A lysine on one helix of the target, an HRDC domain-containing protein from Pseudomonadota, lies among the aromatic rings of the starting binder, a 118-residue nanobody. Its long side chain offers both a hydrocarbon surface to pack against and a charged tip for hydrogen bonding. All structures here are computed, and the effect of each edit is inferred from how a predictive model rates the interface, without measurement.

Target sequence: MKYRFFHILACDPAAETEVLNRFLAERRIVAVDRQFVADGGNSFWALSVTYRDGTSADPTGAPNRPEKTRIDYREVFDERDFATFVALRTLRKELAETEGVPAYALFTNEQLAAMVRGKVRTIADLAAIEGVGKSRVEKYAAAFLKVLADSLKTTVTEEKDCAPSAD

Starting nanobody, numbered sequentially: EVQLVESGGGLVQPGGSLRLSCTASGMISKLSFMGWYRQAPGNQRELAATILNKGLAIYADSVKGRFTISRDKNTVYLQMNSLKPEDTAVYYCHLFTFSLGLPPKEYWGQGTQVTVSS

Predicted complex (target, then binder):
């Protein structure tokens, strides 16, 4: 019996999830235990995988990587839309902490970005986003729609700084 | 049922300061926004500031840097500095409560007049 531990960040799980899935496919799995650790923006899944050695295959290896492409939403959105996206991420973080679940169990970054791009205002708009199930809409729609309404309807005042294209 | 008790409005000269407070009486859920919306004569009601518990704060662009929202459980405070005549409005305390999986509930105060006049 052997154990392998994984640490999967809730805010950016894709690369470590691929590593986990590849490990599971290559071994004889006895058990997978998982626990969410809520730590704000550092929330993560702790996984303990119990497995048996297979026949000795020569695994070439190693850790080429996860190659992870981060989307820089500052480059995707103008300043107002980026501020809305940040507010939605902060809301997701606070709700996830209150519920004791990972942030992506509410909505992924791409789903939050879709809310901003689509100027989501109704439950129907929210439900139309790819991968958003009815259960999550019923649970979380009220909070997210309120933030979207408050952020998208604010009156423009002076912009701070000329928003150069950098940063 | 929840009731909102507001205080702190009044008349002030341009450049002055006021502090609004609002207390929710009764039981509110663990997750709630509290804050203020304001309405000047002839205008629609608009956000001034709101805060989720003690974390996420959202300000209207017109008040950023001048207003500060803060909250202690059922009481929310709005510190309004560098007041301008454009800030003249009735300020309504707003409570938005939600329990996940249930419809949200909204509550409004009676409104507090803030007048900024030379």
């Amino acid at each position: 019996m052997k154990y392998r531990f994984f640490h999967i960040l809730a805010c950016d799980p894709a690369a470590e999830t691929e590593v986990l899935n590849r490990f599971l496919a290559e071994r004889r799995i006895v058990a997978v235990d998982r626990q969410f650790v809520a730590d704000g923006g550092n929330s993560f899944w702790a996984l303990s995988v119990t497995y048996r050695d297979g026949t000795s295959a020569d695994p070439t290896g190693a850790p080429n990587r996860p190659e992870k492409t981060r989307i820089d939403y500052r480059e995707v959105f103008d300043e107002r839309d980026f501020a809305t996206f940040v507010a939605l991420r902060t809301l997701r973080k606070e709700l996830a902490e209150t519920e004791g679940v990972p942030a992506y169990a509410l909505f992924t970054n791409e789903q939050l970005a879709a809310m901003v791009r689509g100027k989501v205002r109704t439950i129907a708009d929210l439900a139309a986003i790819e991968g958003v199930g009815k259960s999550r809409v019923e649970k979380y729609a009220a909070a997210f729609l309120k933030v979207l309404a408050d952020s998208l309807k604010t009156t423009v005042t002076e912009e701070k700084d000329c928003a150069p294209s950098a940063d | 049922e929840v009731q909102l008790v507001e205080s702190g409005g009044g008349l002030v000269q341009p450049g002055g300061s006021l502090r609004l407070s609002c207390t929710a009486s009764g039981m509110i859920s663990k997750l709630s926004f509290m804050g203020w919306y304001r309405q000047a004569p002839g205008n629609q009601r608009e956000l001034a500031a709101t805060i989720l518990n003690k974390g996420l704060a959202i300000y209207a662009d017109s008040v950023k840097g001048r207003f500060t929202i803060s909250r202690d459980k059922n009481t929310v405070y709005l510190q309004m500095n560098s007041l301008k005549p454009e800030d003249t409005a009735v300020y309504y305390c707003h409570l938005f409560t939600f329990s996940l999986g249930l419809p949200p509930k909204e509550y409004w105060g009676q409104g507090t007049q803030v007048t900024v006049s030379s």

The lysine is target K146, met by binder F33 in CDR1, Y37 in the framework and F96 in CDR3. The site is largely helical and also includes a nonpolar stretch around target L91 and L95. Each candidate is made from, and compared with, the best design so far, called the incumbent. All edits are to the binder.

With F96Q in CDR3, predicted binding to the target falls steeply. The phenylalanine rests on target A142 and K146, whereas the glutamine variant cannot be placed reliably. A flexible amide is probably a poor substitute for a flat ring on this surface.

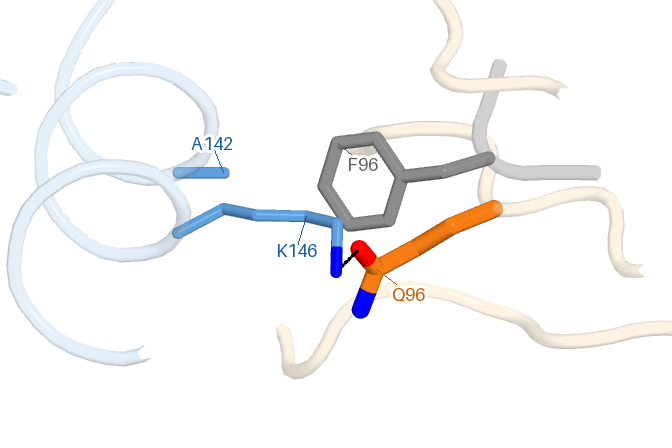
F96Q beside target A142 and K146, with the old side chain gray, the new one orange and target residues blue. Throughout, dashed lines are the polar contacts of just the one model drawn; some don't hold up in repeat predictions, and the text doesn't count them.

Given T97D/P103V in CDR3, the binder is predicted to bind more readily. Neither position touches the target consistently before or after, but binder G101 gains a main-chain hydrogen bond with target K139. The effect may work through loop shape, and cannot be assigned to either edit. Both are carried forward.

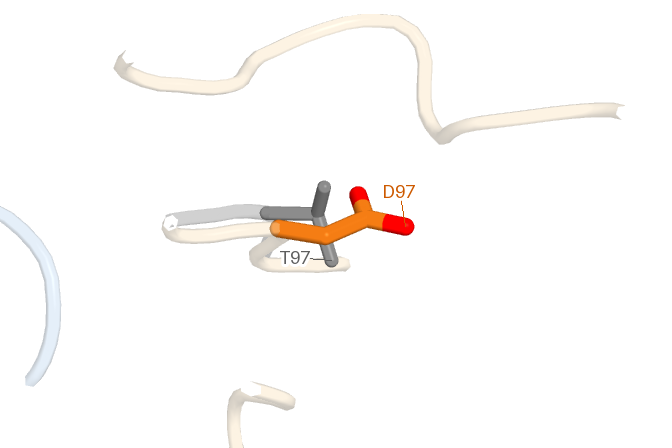
T97D, with no target residue near enough to be drawn.

The candidate bearing L56R/Y59R in CDR2 is modelled to engage the target far less tightly than the incumbent, and has no dependable pose. L56 had lain against target A87, T90 and L91, its backbone hydrogen-bonded to E94, while Y59 only grazed T154. A charge on that largely nonpolar patch is a plausible cause, though the edits are not separated.

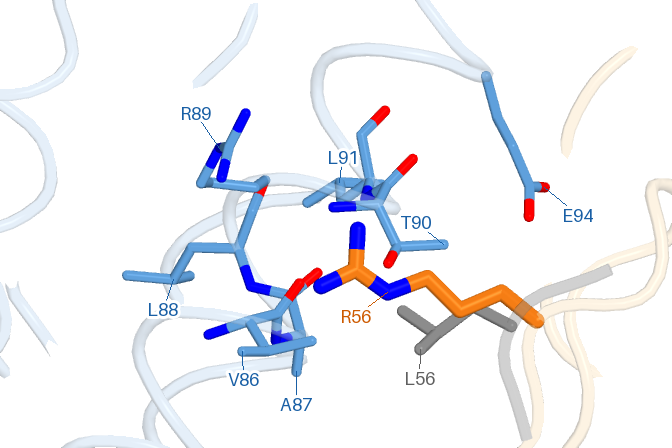
L56R overlaid on the earlier pose, near target A87, T90, L91 and E94.

If F33L is made in CDR1, predicted binding goes down. Leucine keeps the contact with target K146 but loses V147. The pose shifts, and binder I58 also leaves V147 while F96 leaves A142, which suggests that the ring helps seat its neighbours.

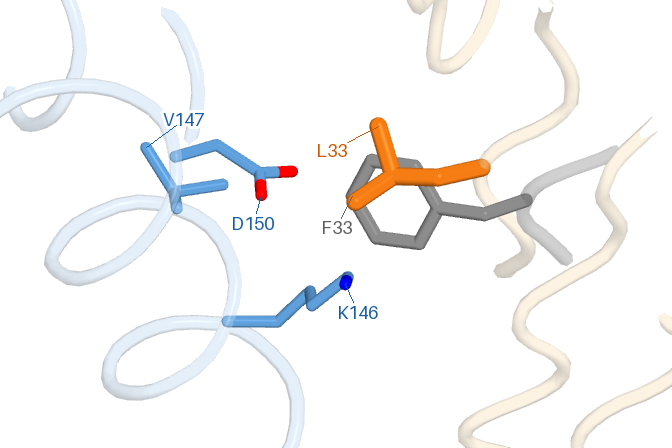
F33L with target K146, V147 and D150.

Carrying T50F/L56Q in CDR2, the binder is expected to bind much less readily, and the model settles on no pose. T50 had only brushed target K146 and D150, where a ring may be too bulky. Glutamine, like arginine earlier, puts a polar group in place of the leucine on target L91. Either edit could be responsible.

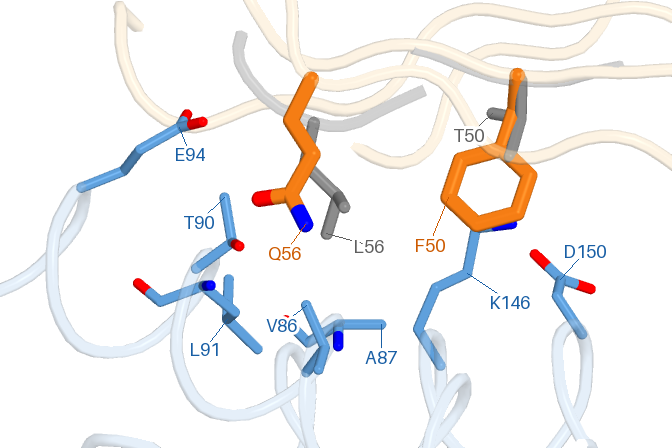
L56Q and T50F overlaid on the earlier pose, near target A87, T90, L91, E94, K146 and D150.

The L31V candidate, edited in CDR1, holds the target far less tightly in the prediction. Valine still meets target L95 and T98, so the local contacts do not explain the drop. Elsewhere, binder L52 gains target L91, but L56 loses both L91 and its hydrogen bond to E94, and L100 loses K139. The shorter, branched side chain may disturb how the loops sit.

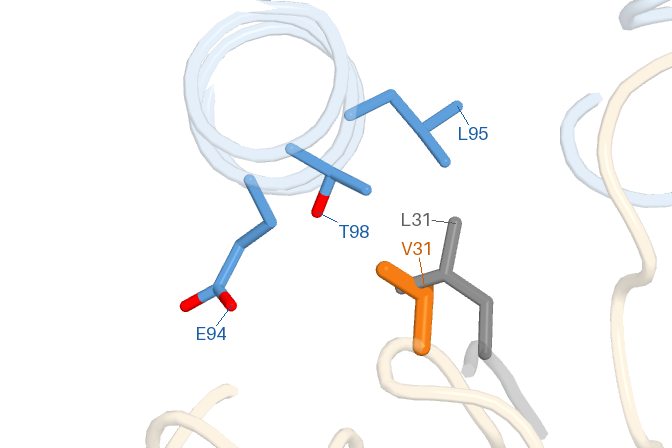
L31V with target E94, L95 and T98.

When L100G is made in CDR3, predicted binding goes up. The leucine lay on target E99, K139 and Y140, and glycine makes no lasting contact. Binder L31 also loses target L95, and G101 its bond to K139. In exchange, binder L102 reaches target I123, F33 reaches A143, and the G55 backbone bonds to E94. Glycine's flexibility plausibly lets the loop settle more favourably, and the edit is retained.

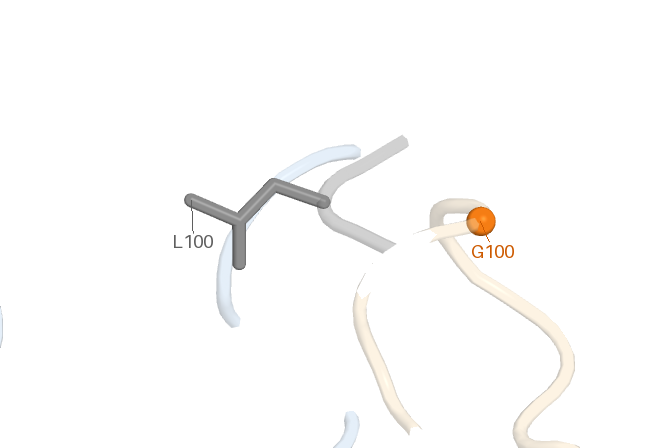
L100G, with the earlier binder overlaid on the variant's pose and no target residue near enough to be drawn.

With F96Y, the binder is predicted to bind far less readily. The contacts with target A142 and K146 give way to an uncertain pose. Only a hydroxyl has been added, so this position appears to tolerate little extra size or polarity.

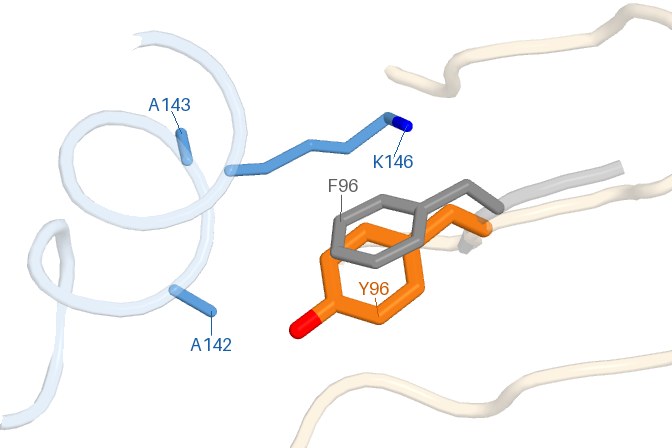
F96Y with target A142, A143 and K146.

The candidate bearing F96Y/P104G engages the target less tightly than the incumbent in the model. Here tyrosine does pack against target A142 and K146, and hydrogen-bonds to the A142 backbone, as does binder G101. G104 keeps little of proline's contact with A142, and binder F33 loses A143. The loss is milder than with F96Y alone, so a looser CDR3 may partly accommodate the hydroxyl.

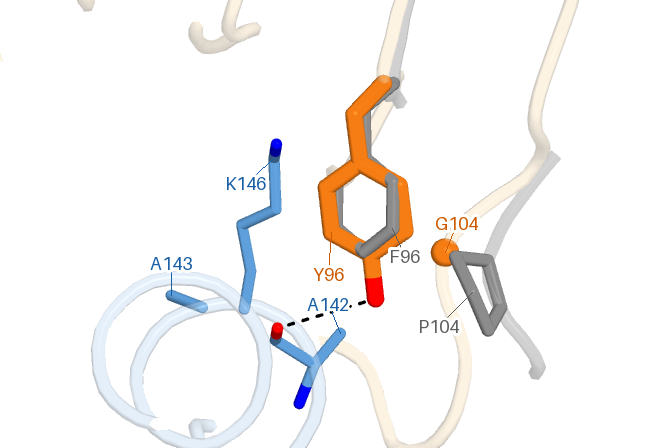
F96Y and P104G with target A142, A143 and K146.

If N53S is made in CDR2, predicted binding stays about level. Asparagine only skims target E94 and serine has no stable contact, while binder K54 comes to lie against E94. Position 53 seems to contribute little in this setting, and the incumbent stands.

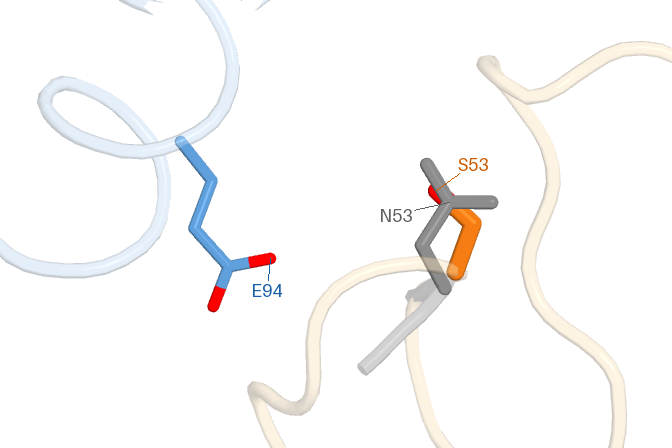
N53S beside target E94.

Given T50V/L52F in CDR2, the binder is expected to bind more readily. V50 remains at the margin of target K146 and D150, but F52 extends leucine's contact with E94 to L91 and L95. Binder N53 now hydrogen-bonds to target T98 and L31 meets E99, although the bonds from Y37 to D150 and L56 to E94 disappear. Broader nonpolar coverage by the ring is a likely explanation, though neither edit is tested alone. Both enter the incumbent.

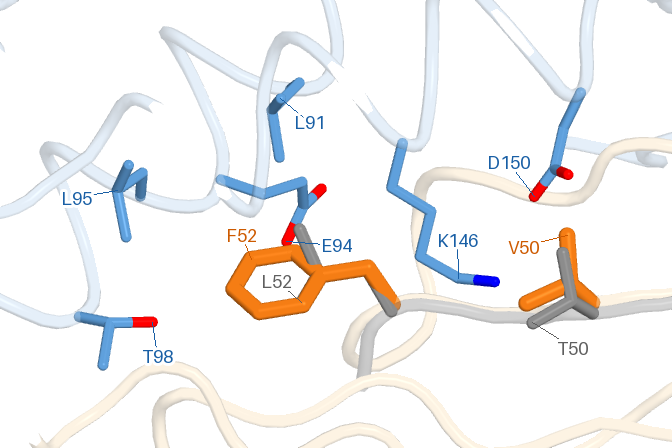
L52F and T50V, with the earlier binder overlaid on the variant's pose, near target L91, E94, L95, K146 and D150.

The candidate bearing N53D/F98G has a far weaker modelled hold on the target. D53 loses the bond to target T98 and sits at the edge of E94, a like charge. In CDR3, glycine removes the ring that lay on target L95 and A143. The pose shifts, and binder Y37 loses its bond to K146. Both charge repulsion and lost packing could contribute.

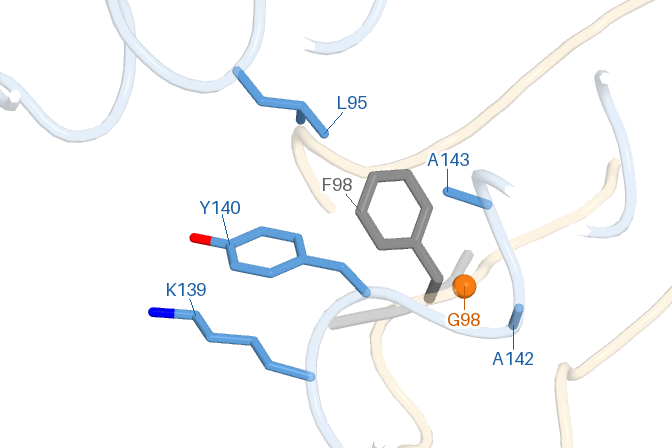
F98G with target L95, K139, Y140, A142 and A143.

With F52L/G101Y, predicted binding drops sharply. L52 retains target E94 but gives up L91 and L95, and Y101 in CDR3 finds no regular contact where glycine had brushed E138 and A142. The hydrogen bonds from binder Y37 to target D150 and L56 to E94 return, while that from N53 to T98 is lost. This fits a preference for the ring at 52, but the tyrosine may also hinder its loop.

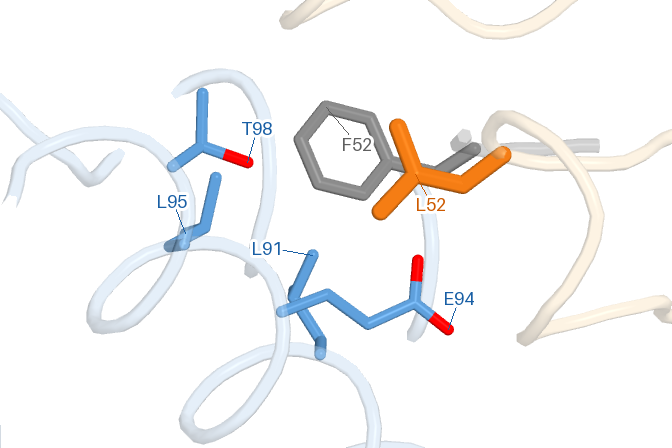
F52L with target L91, E94, L95 and T98.

Carrying K30N/F33W in CDR1, the binder is predicted to bind much less readily. N30 touches target T98 as lysine did, while tryptophan keeps K146 and V147 but loses A143. The pose moves, and framework D61 leaves target T154 and T155. Taken with F33L, this suggests that phenylalanine is about the size that fits, although K30N may share the cost.

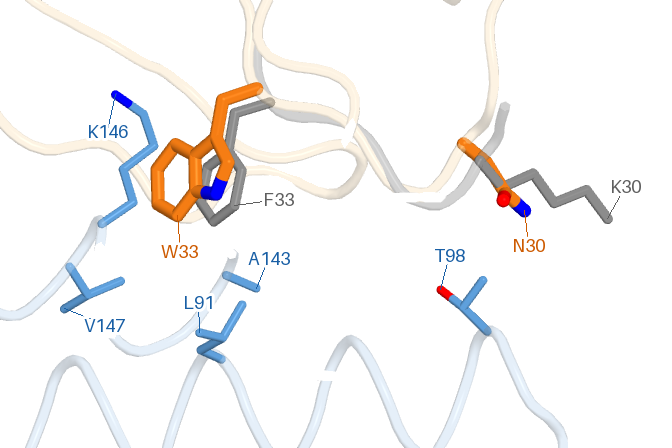
F33W and K30N with target T98, A143, K146 and V147.

The Y59S candidate, edited in CDR2, is modelled to bind about as tightly as the incumbent and is not adopted. Only a glancing contact with target T154 is lost, so the ring appears dispensable. By inference, L56R is the likelier source of the loss with L56R/Y59R.

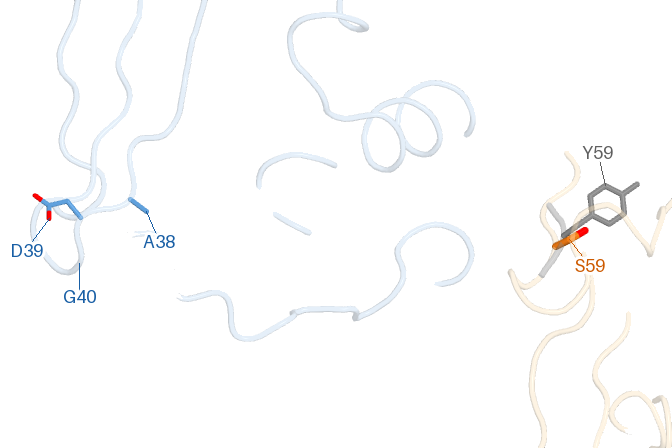
Y59S with target A38, D39 and G40.

If L31H/P104M is made, predicted binding falls a long way. Histidine hydrogen-bonds to target E99, which leucine had packed against, and meets L95 and T98. Methionine, however, keeps little of proline's contact with A142, while binder F98 loses target L95 and N53 its bond to T98. New polar contacts evidently need not repay disturbed packing, though the cost of each edit is unknown.

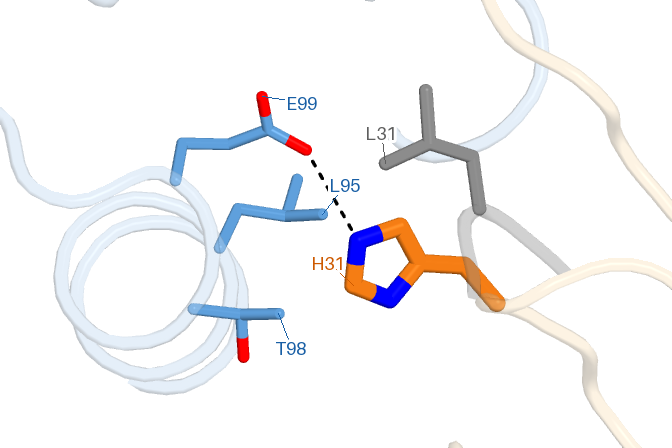
L31H with target L95, T98 and E99.

The best design overall carries T50V/L52F/T97D/L100G/P103V. It has a confidently modelled interface and is predicted to bind far better than the start.

Final sequence: EVQLVESGGGLVQPGGSLRLSCTASGMISKLSFMGWYRQAPGNQRELAAVIFNKGLAIYADSVKGRFTISRDKNTVYLQMNSLKPEDTAVYYCHLFDFSGGLVPKEYWGQGTQVTVSS

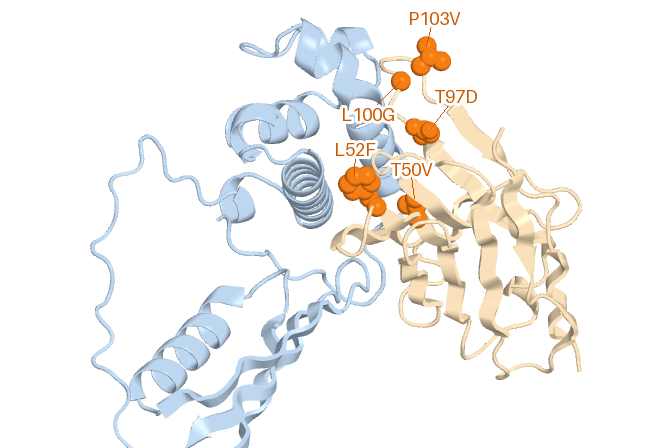
The final complex, with the target pale blue, the binder pale orange and side chains that differ from the start as orange spheres.

The predictions favour a binder that covers this target's helices with closely fitted nonpolar side chains. Phenylalanine is preferred at binder position 33, against target A143, K146 and V147, and at 96, against A142 and K146. On evidence from paired edits, it also suits 52, over L91, E94 and L95, and 98, over L95 and A143. Leucine is favoured at 31 and probably at 56, with proline at 104 and glycine at 100, which accompanies L102 reaching target I123. Binder Y37 and D61 supply hydrogen bonds to target K146 and T155, though neither is varied, and position 59 tolerates serine.

The predictions disfavour polar substitutions at 96 and probably 56, a smaller or probably larger side chain at 33, and valine at 31. They also warn against giving up well-fitted packing for an extra hydrogen bond.